# Side-chain swaps in a minibinder against a 4Fe-4S ferredoxin-type protein

Target, a 4Fe-4S ferredoxin-type domain-containing protein: MAEVFCDIMGNELGDGEWYQVTTKSGKFWVPTYVEYVDESKCTGCGLCVKVCVGNCYEMRAVPEREITAVIKGKQKTVTTRKQAVLINPDDCMGDCHCHKICPVDGAAMVCQPKMNCC

Starting binder, 82 residues: SSLRMRRAARRFLRRALRLARERGREEAIEIVRDGMRRLRRAIRDDDDVEIFAIVMKVMNRVGIFEVGDIYDIDVELWNALN

The two are predicted to dock like this:
């Protein structure tokens, strides 16, 4: 079944279209919300927790592990005993800070919502 | 930290303090004052990510600003961070 997506006003969105909103002063942005943390790539740096206005994350202790991932454009291996966990994704304000600040490619994943028209 | 980032951060917290005082919001006043102390340390330490985090969390927690205002602040500060 093909999904039909709409903006928040109910207008259908085509391929490659995203709804935009404005700030109060008229600046455009695209709401972009938390989706998940890829645990295999999270190095436990805590930056997403630090910058998240909605307090959607917490840091949790995990058994020590090695993470091999692309970090700031280079493949590296980091040992960590922490990871970020999404505890309140529904509180996300759509700012995309967690994705933008995360130094690890593909660890803090987000989506730009499309809503079913029905 | 960039001059643009520091000036914007100070401006936003001063605005929040002014509004909190005008409205008699004692808890909001405390939140802003604590944020200002933390901001001074973050500026001293040249920690722009911390500056961003302090301002955004204070502006959201004081409960004075509408969501549209929060997004305006966010856009300005995030652009200054980059």
């Amino acid at each position: 079944m093909a999904e039909v997506f709409c903006d928040i006003m109910g207008n259908e969105l085509g391929d490659g279209e995203w709804y935009q909103v404005t700030t109060k002063s008229g600046k455009f942005w695209v709401p972009t919300y938390v989706e998940y943390v890829d645990e295999s790539k999270c190095t436990g740096c805590g930056l997403c927790v630090k910058v998240c206005v909605g307090n959607c994350y917490e840091m949790r202790a995990v058994p020590e592990r090695e993470i091999t991932a692309v970090i700031k454009g280079k493949q590296k291996t980091v040992t960590t005993r922490k990871q970020a966990v999404l505890i309140n994704p529904d509180d996300c304000m759509g700012d995309c800070h967690c994705h933008k600040i995360c130094p690890v490619d593909g660890a803090a994943m987000v989506c730009q919502p499309k809503m079913n028209c029905c | 930290s960039s001059l643009r980032m520091r000036r914007a951060a100070r401006r936003f917290l001063r605005r929040a303090l002014r509004l909190a005082r005008e409205r008699g919001r004692e808890e909001a006043i405390e939140i802003v004052r604590d944020g200002m102390r933390r901001l001074r340390r973050a500026i001293r330490d040249d920690d722009d990510v911390e500056i961003f985090a302090i301002v955004m969390k204070v502006m959201n927690r004081v409960g004075i600003f509408e969501v549209g205002d929060i997004y305006d602040i966010d856009v300005e500060l995030w652009n200054a961070l980059n």

The site on the target includes a strand-and-loop stretch (T23, K24, S25, K27, W29), a short helix and the loop after it (V49 to N55), and a second loop and helix (M93 to I101). The binder meets it with helices 3 and 4 and nearby loops. All structures and effects on binding are computed, not measured, and may be mistaken. Each variant is built on and compared with the current lead, the best design up to that point.

## Helix 4 along the K24 loop and H97 helix

Variant 1 is G68P, at a binder glycine whose backbone hydrogen-bonds to that of target K24. Predicted binding is greatly reduced, and no reliable complex emerges. Proline has no amide hydrogen and restricts the backbone, either of which could disrupt this pairing.

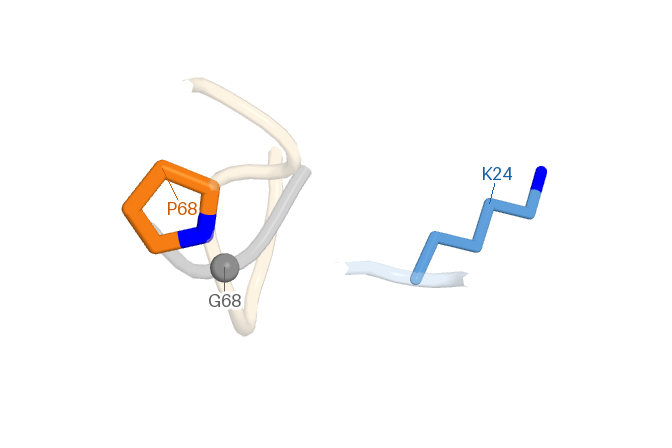
G68P beside target K24, with the old side chain in gray, the new one in orange and target residues in blue. The close-ups each come from a single predicted structure, whose polar contacts are dashed; the text follows the consensus of the predictions, so the two can differ.

Variant 2 combines D74V/W78F. Binder D74 hydrogen-bonds to target H97, while W78 lies against target H97, K100 and I101. The pair is predicted to destabilize the complex severely, leaving its arrangement uncertain. Valine cannot make the hydrogen bond and phenylalanine covers less surface than tryptophan, so either swap could be responsible.

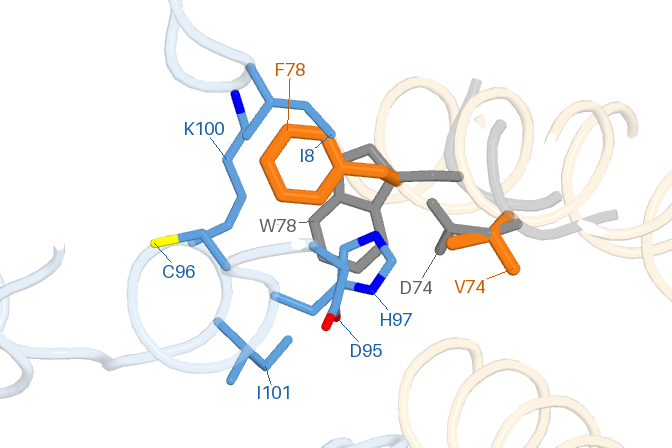
D74V/W78F near target D95, H97, K100 and I101.

## The K50 region and a site outside the interface

In variant 3, A53K replaces a helix 3 alanine that rests against target K50. It underperforms badly in silico, with no dependable docking. A long, positive side chain probably crowds this spot and is repelled by the target lysine.

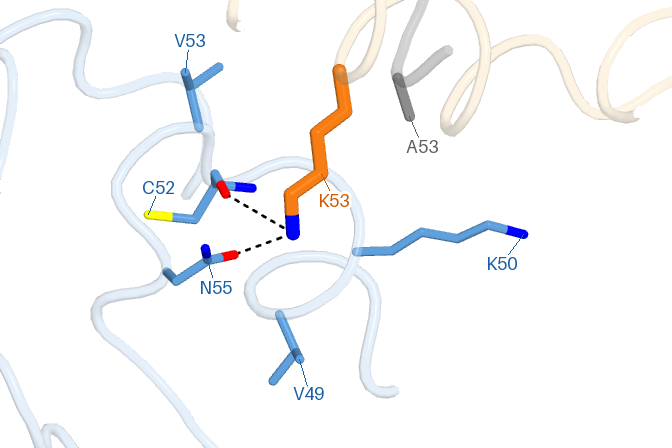
A53K with target V49, K50, V53 and N55.

Variant 4, A53G, removes the methyl group that touches target K50. Predicted affinity is much higher, and this becomes the current lead. The glycine only grazes K50, and binder E50 loses its salt bridge to that lysine, but binder K57 now lies against target N55 and binder E66 against target K24. Removing bulk may let the helix settle more favorably, which would also fit the result with lysine.

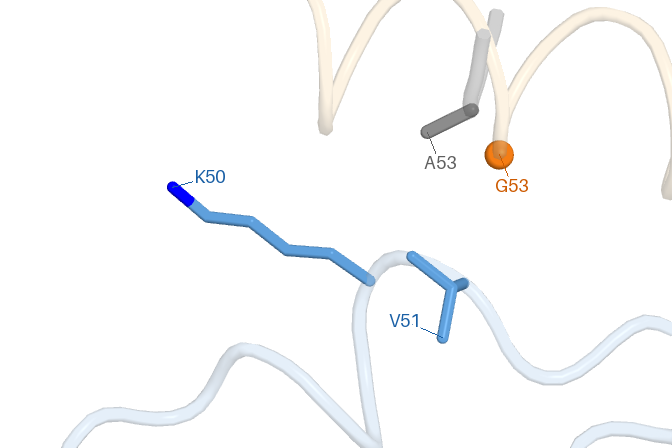
A53G next to target K50 and V51.

Variant 5 makes A80L at a helix 4 position with no lasting target contact. Predicted binding is essentially unchanged, and the swap is not kept. Leucine also stays clear of the target, and small contact losses at target K24 carry no evident cost.

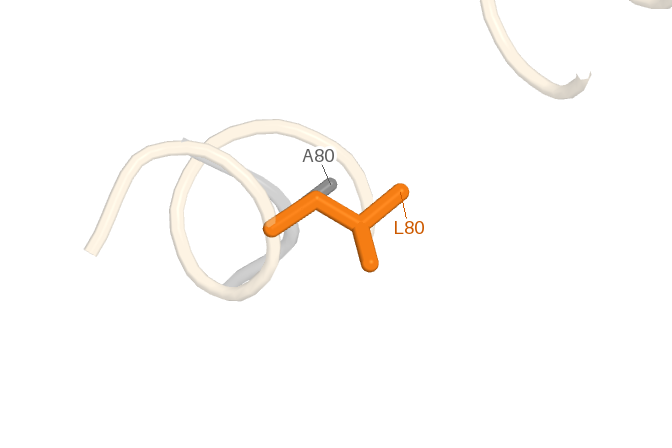
A80L, with no target residue close enough to be drawn.

Variant 6 is K57E. The binder lysine hydrogen-bonds to the backbone of target V49 and both touches and hydrogen-bonds to target N55. The charge reversal is predicted to impair binding sharply, and the binder finds no well-defined position. Glutamate cannot donate a hydrogen bond to a backbone carbonyl, a likely reason for the loss.

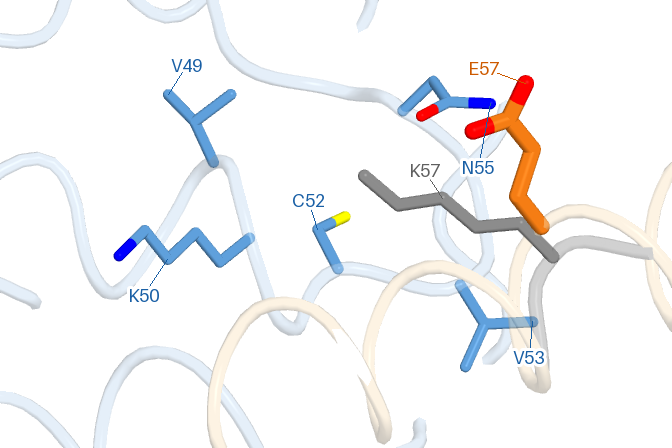
K57E overlaid on the earlier design's pose, with target V49, C52 and N55.

## Contacts from T23 to W29 and around H97

Variant 7 pairs E66S/V75P. Binder E66 forms a salt bridge with target K24, and V75 touches target K27. Predicted affinity is far lower, without a trustworthy model of the complex. Serine gives up the charge and proline probably distorts helix 4, but their effects cannot be separated.

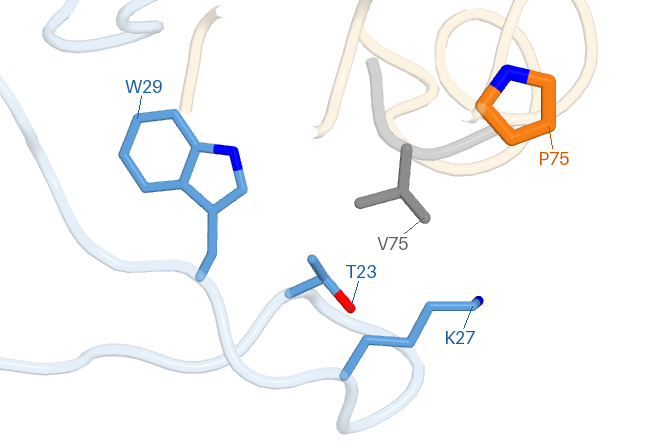
V75P overlaid on the earlier design's pose, with target T23, K27 and W29.

Variant 8 repeats D74V/W78F, now with G53 present, again replacing the binder's hydrogen bond to target H97 and its tryptophan against H97, K100 and I101. It too strongly underperforms in silico and yields no settled complex. The gain in helix 3 apparently cannot offset these changes in helix 4.

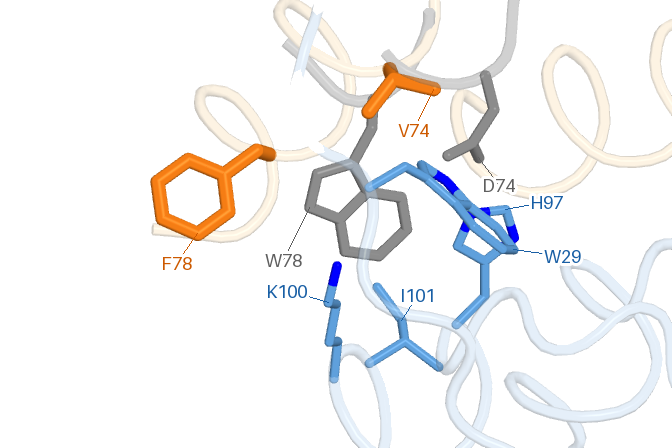
D74V/W78F overlaid on the earlier design's pose, with target W29, H97, K100 and I101.

Variant 9 is E50R/D72A. Binder E50 only brushes target K50 in the current lead, whereas D72 hydrogen-bonds to target T23, S25 and the loop backbone and forms a salt bridge with K27. Predicted binding is heavily reduced, and the binding mode is unresolved. Alanine cannot sustain that polar network, and arginine brings positive charge near K50, so both may contribute.

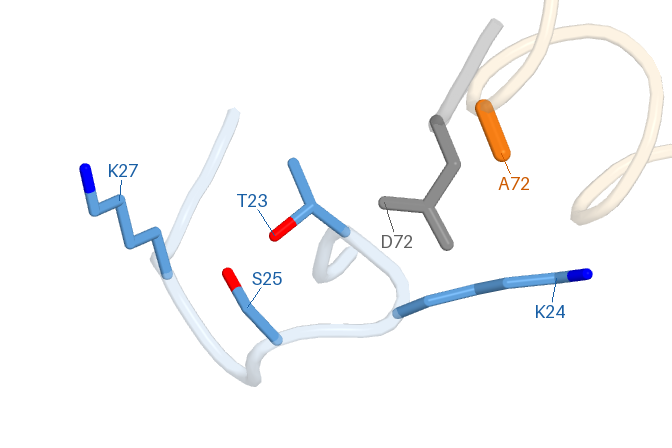
D72A facing target T23, K24, S25 and K27.

Variant 10, D47E/D72E, lengthens two binder aspartates: D47, salt-bridged to target K50, and D72, with its network from target T23 to K27. These swaps are predicted to destabilize the complex greatly, and no credible placement is found. Since charge is preserved, side-chain length seems to matter at one or both positions.

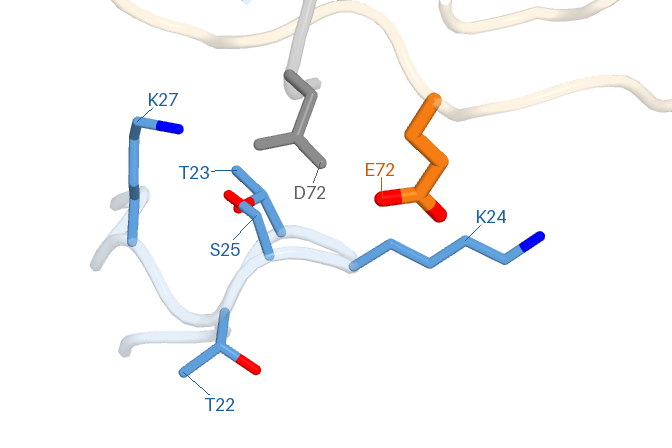
D72E overlaid on the earlier design's pose, with target T23, K24, S25 and K27.

Variant 11 carries D69E/D74N. Binder D69 touches target K24 and forms a salt bridge with it, and D74 hydrogen-bonds to target H97. Predicted binding is improved, and both swaps join the current lead. E69 still touches K24 but without the salt bridge, while N74 hydrogen-bonds to both D95 and H97 of the target. An amide can donate to D95 where a carboxylate would be repelled, a plausible explanation, although neither swap is tested alone.

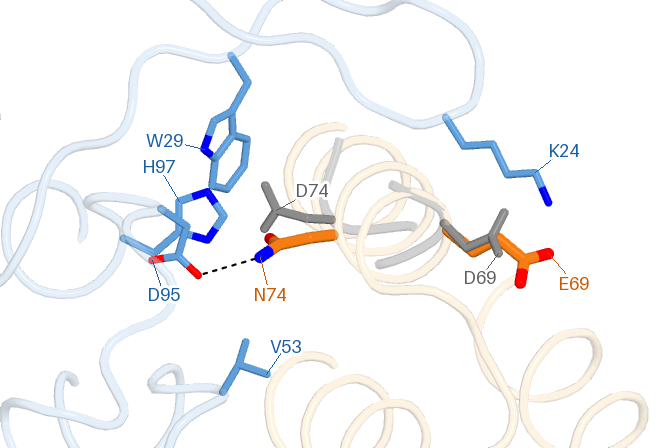
D69E/D74N with target K24, D95 and H97.

Variant 12 introduces F52Y/V75F, where binder F52 lies against target V51 and V75 against target K27. It outperforms the current lead in silico and replaces it. Y52 keeps V51 and adds a hydrogen bond to target H97, while F75 trades K27 for contact with target T23, W29 and H97. Binder E50 regains its salt bridge, and binder N60 reaches target M93. The added hydroxyl and the broader ring may both help.

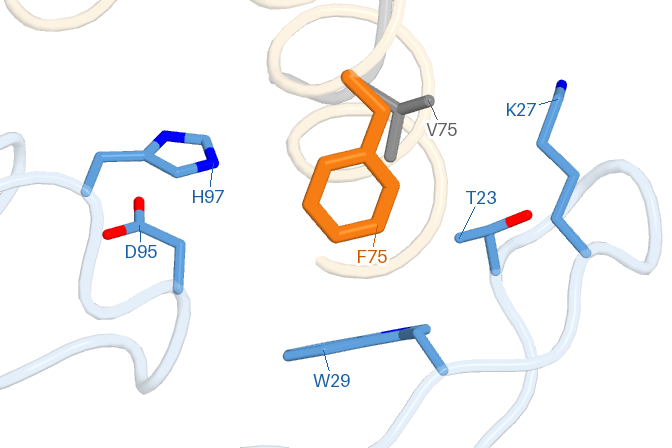
V75F among target T23, K27, W29, D95 and H97.

## Polar and aromatic contacts across both helices

Variant 13 is K57I/W78N, replacing the binder lysine that bonds to target V49 and N55 and the tryptophan that covers target H97, K100 and I101. Predicted affinity is drastically lower, and the complex cannot be modelled with confidence. Isoleucine lacks a side-chain donor and asparagine offers little nonpolar surface, so both ends of the interface may suffer.

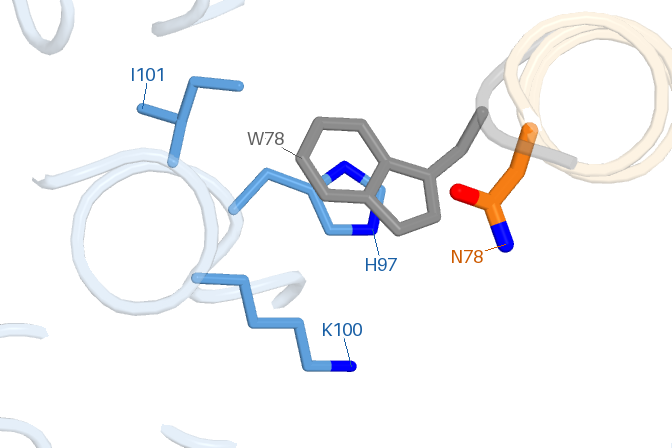
W78N overlaid on the earlier design's pose, with target H97, K100 and I101.

In variant 14, N60A shortens a binder residue that touches target V53 and M93. Predicted affinity stays about level, so the current lead is retained. Alanine makes only glancing contact with V53, binder V49 picks up target L47, and the binder's E50 salt bridge drops out. The asparagine's contacts appear dispensable.

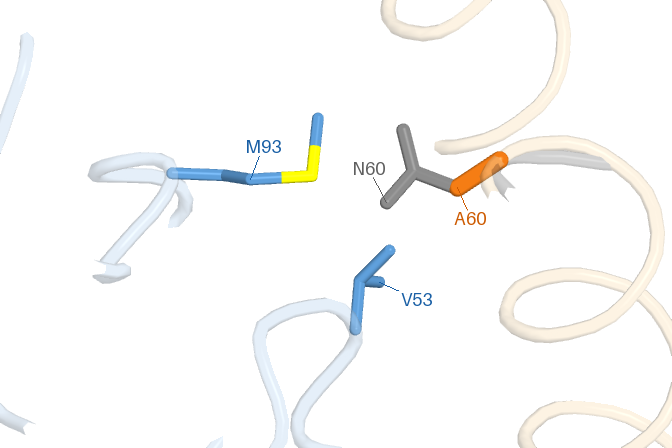
N60A beside target V53 and M93.

Variant 15 combines Y52F/K57S. Binder Y52 touches target V51 and hydrogen-bonds to H97, and K57 bonds to target V49 and N55. The combination is predicted to impair binding and is set aside. F52 keeps only V51, and S57 has no persistent target contact. Binder N60 shifts to hydrogen-bond with target N55 and the V53 backbone, apparently too little to make up for the lost hydroxyl and lysine.

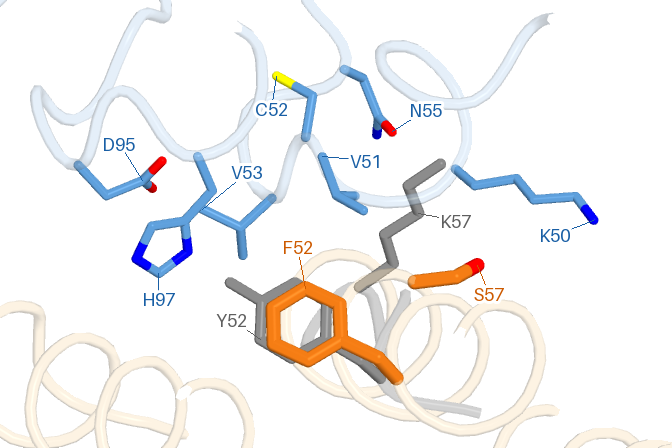
Y52F/K57S with target V51, V53, N55 and H97.

Variant 16 is D72S, at the binder aspartate that now touches and hydrogen-bonds to target T23 and S25. Predicted binding is reduced, and the aspartate stays. Serine makes no stable target contact, and binder E66 loses its hold on target K24, despite a few new contacts elsewhere. This single swap supports a role for the carboxylate in securing the loop, consistent with the paired variants containing alanine or glutamate here.

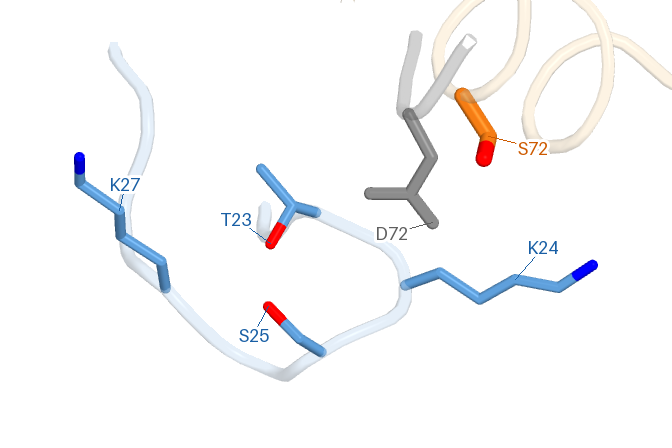
D72S near target T23, K24, S25 and K27.

## The resulting interface

The best design is variant 12, which carries F52Y/A53G/D69E/D74N/V75F. It has a confidently modelled interface and far outperforms the starting binder in silico.

Final sequence: SSLRMRRAARRFLRRALRLARERGREEAIEIVRDGMRRLRRAIRDDDDVEIYGIVMKVMNRVGIFEVGEIYDINFELWNALN

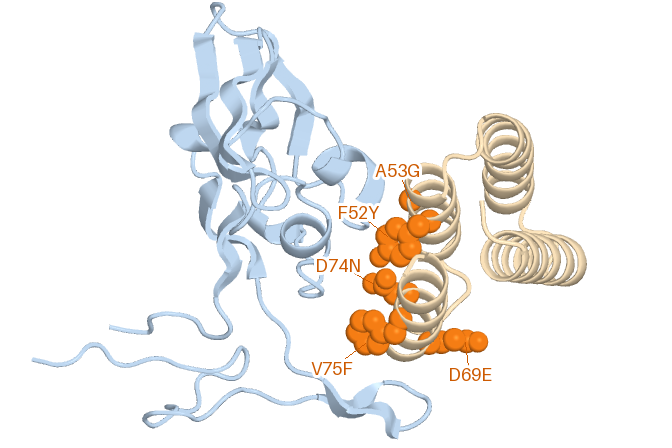
The whole final complex, with the target in pale blue, the binder in pale orange and side chains that differ from the start as orange spheres.

In helix 3, the predictions favor glycine at binder position 53, close to target K50, and a long hydrogen-bond donor, lysine, at 57 for target N55 and the V49 backbone. At the target's T23 to S25 stretch, they favor glycine at binder 68 for backbone pairing and aspartate at 72 for side-chain hydrogen bonds.

Around target H97, the favored binder residues are tyrosine at 52, asparagine at 74, phenylalanine at 75 and tryptophan at 78, though these were varied only in pairs. The same caveat applies to the acidic binder residues near target lysines, D47 and E50 by K50 and E66 and E69 by K24. Binder Y71 contacts target T23, W29 and M93 but is untested, while positions 60 and 80 tolerate the swaps tried.

The predictions argue against bulk or positive charge at binder position 53, proline in helix 4, replacement of K57 or D72, and a smaller side chain at 78.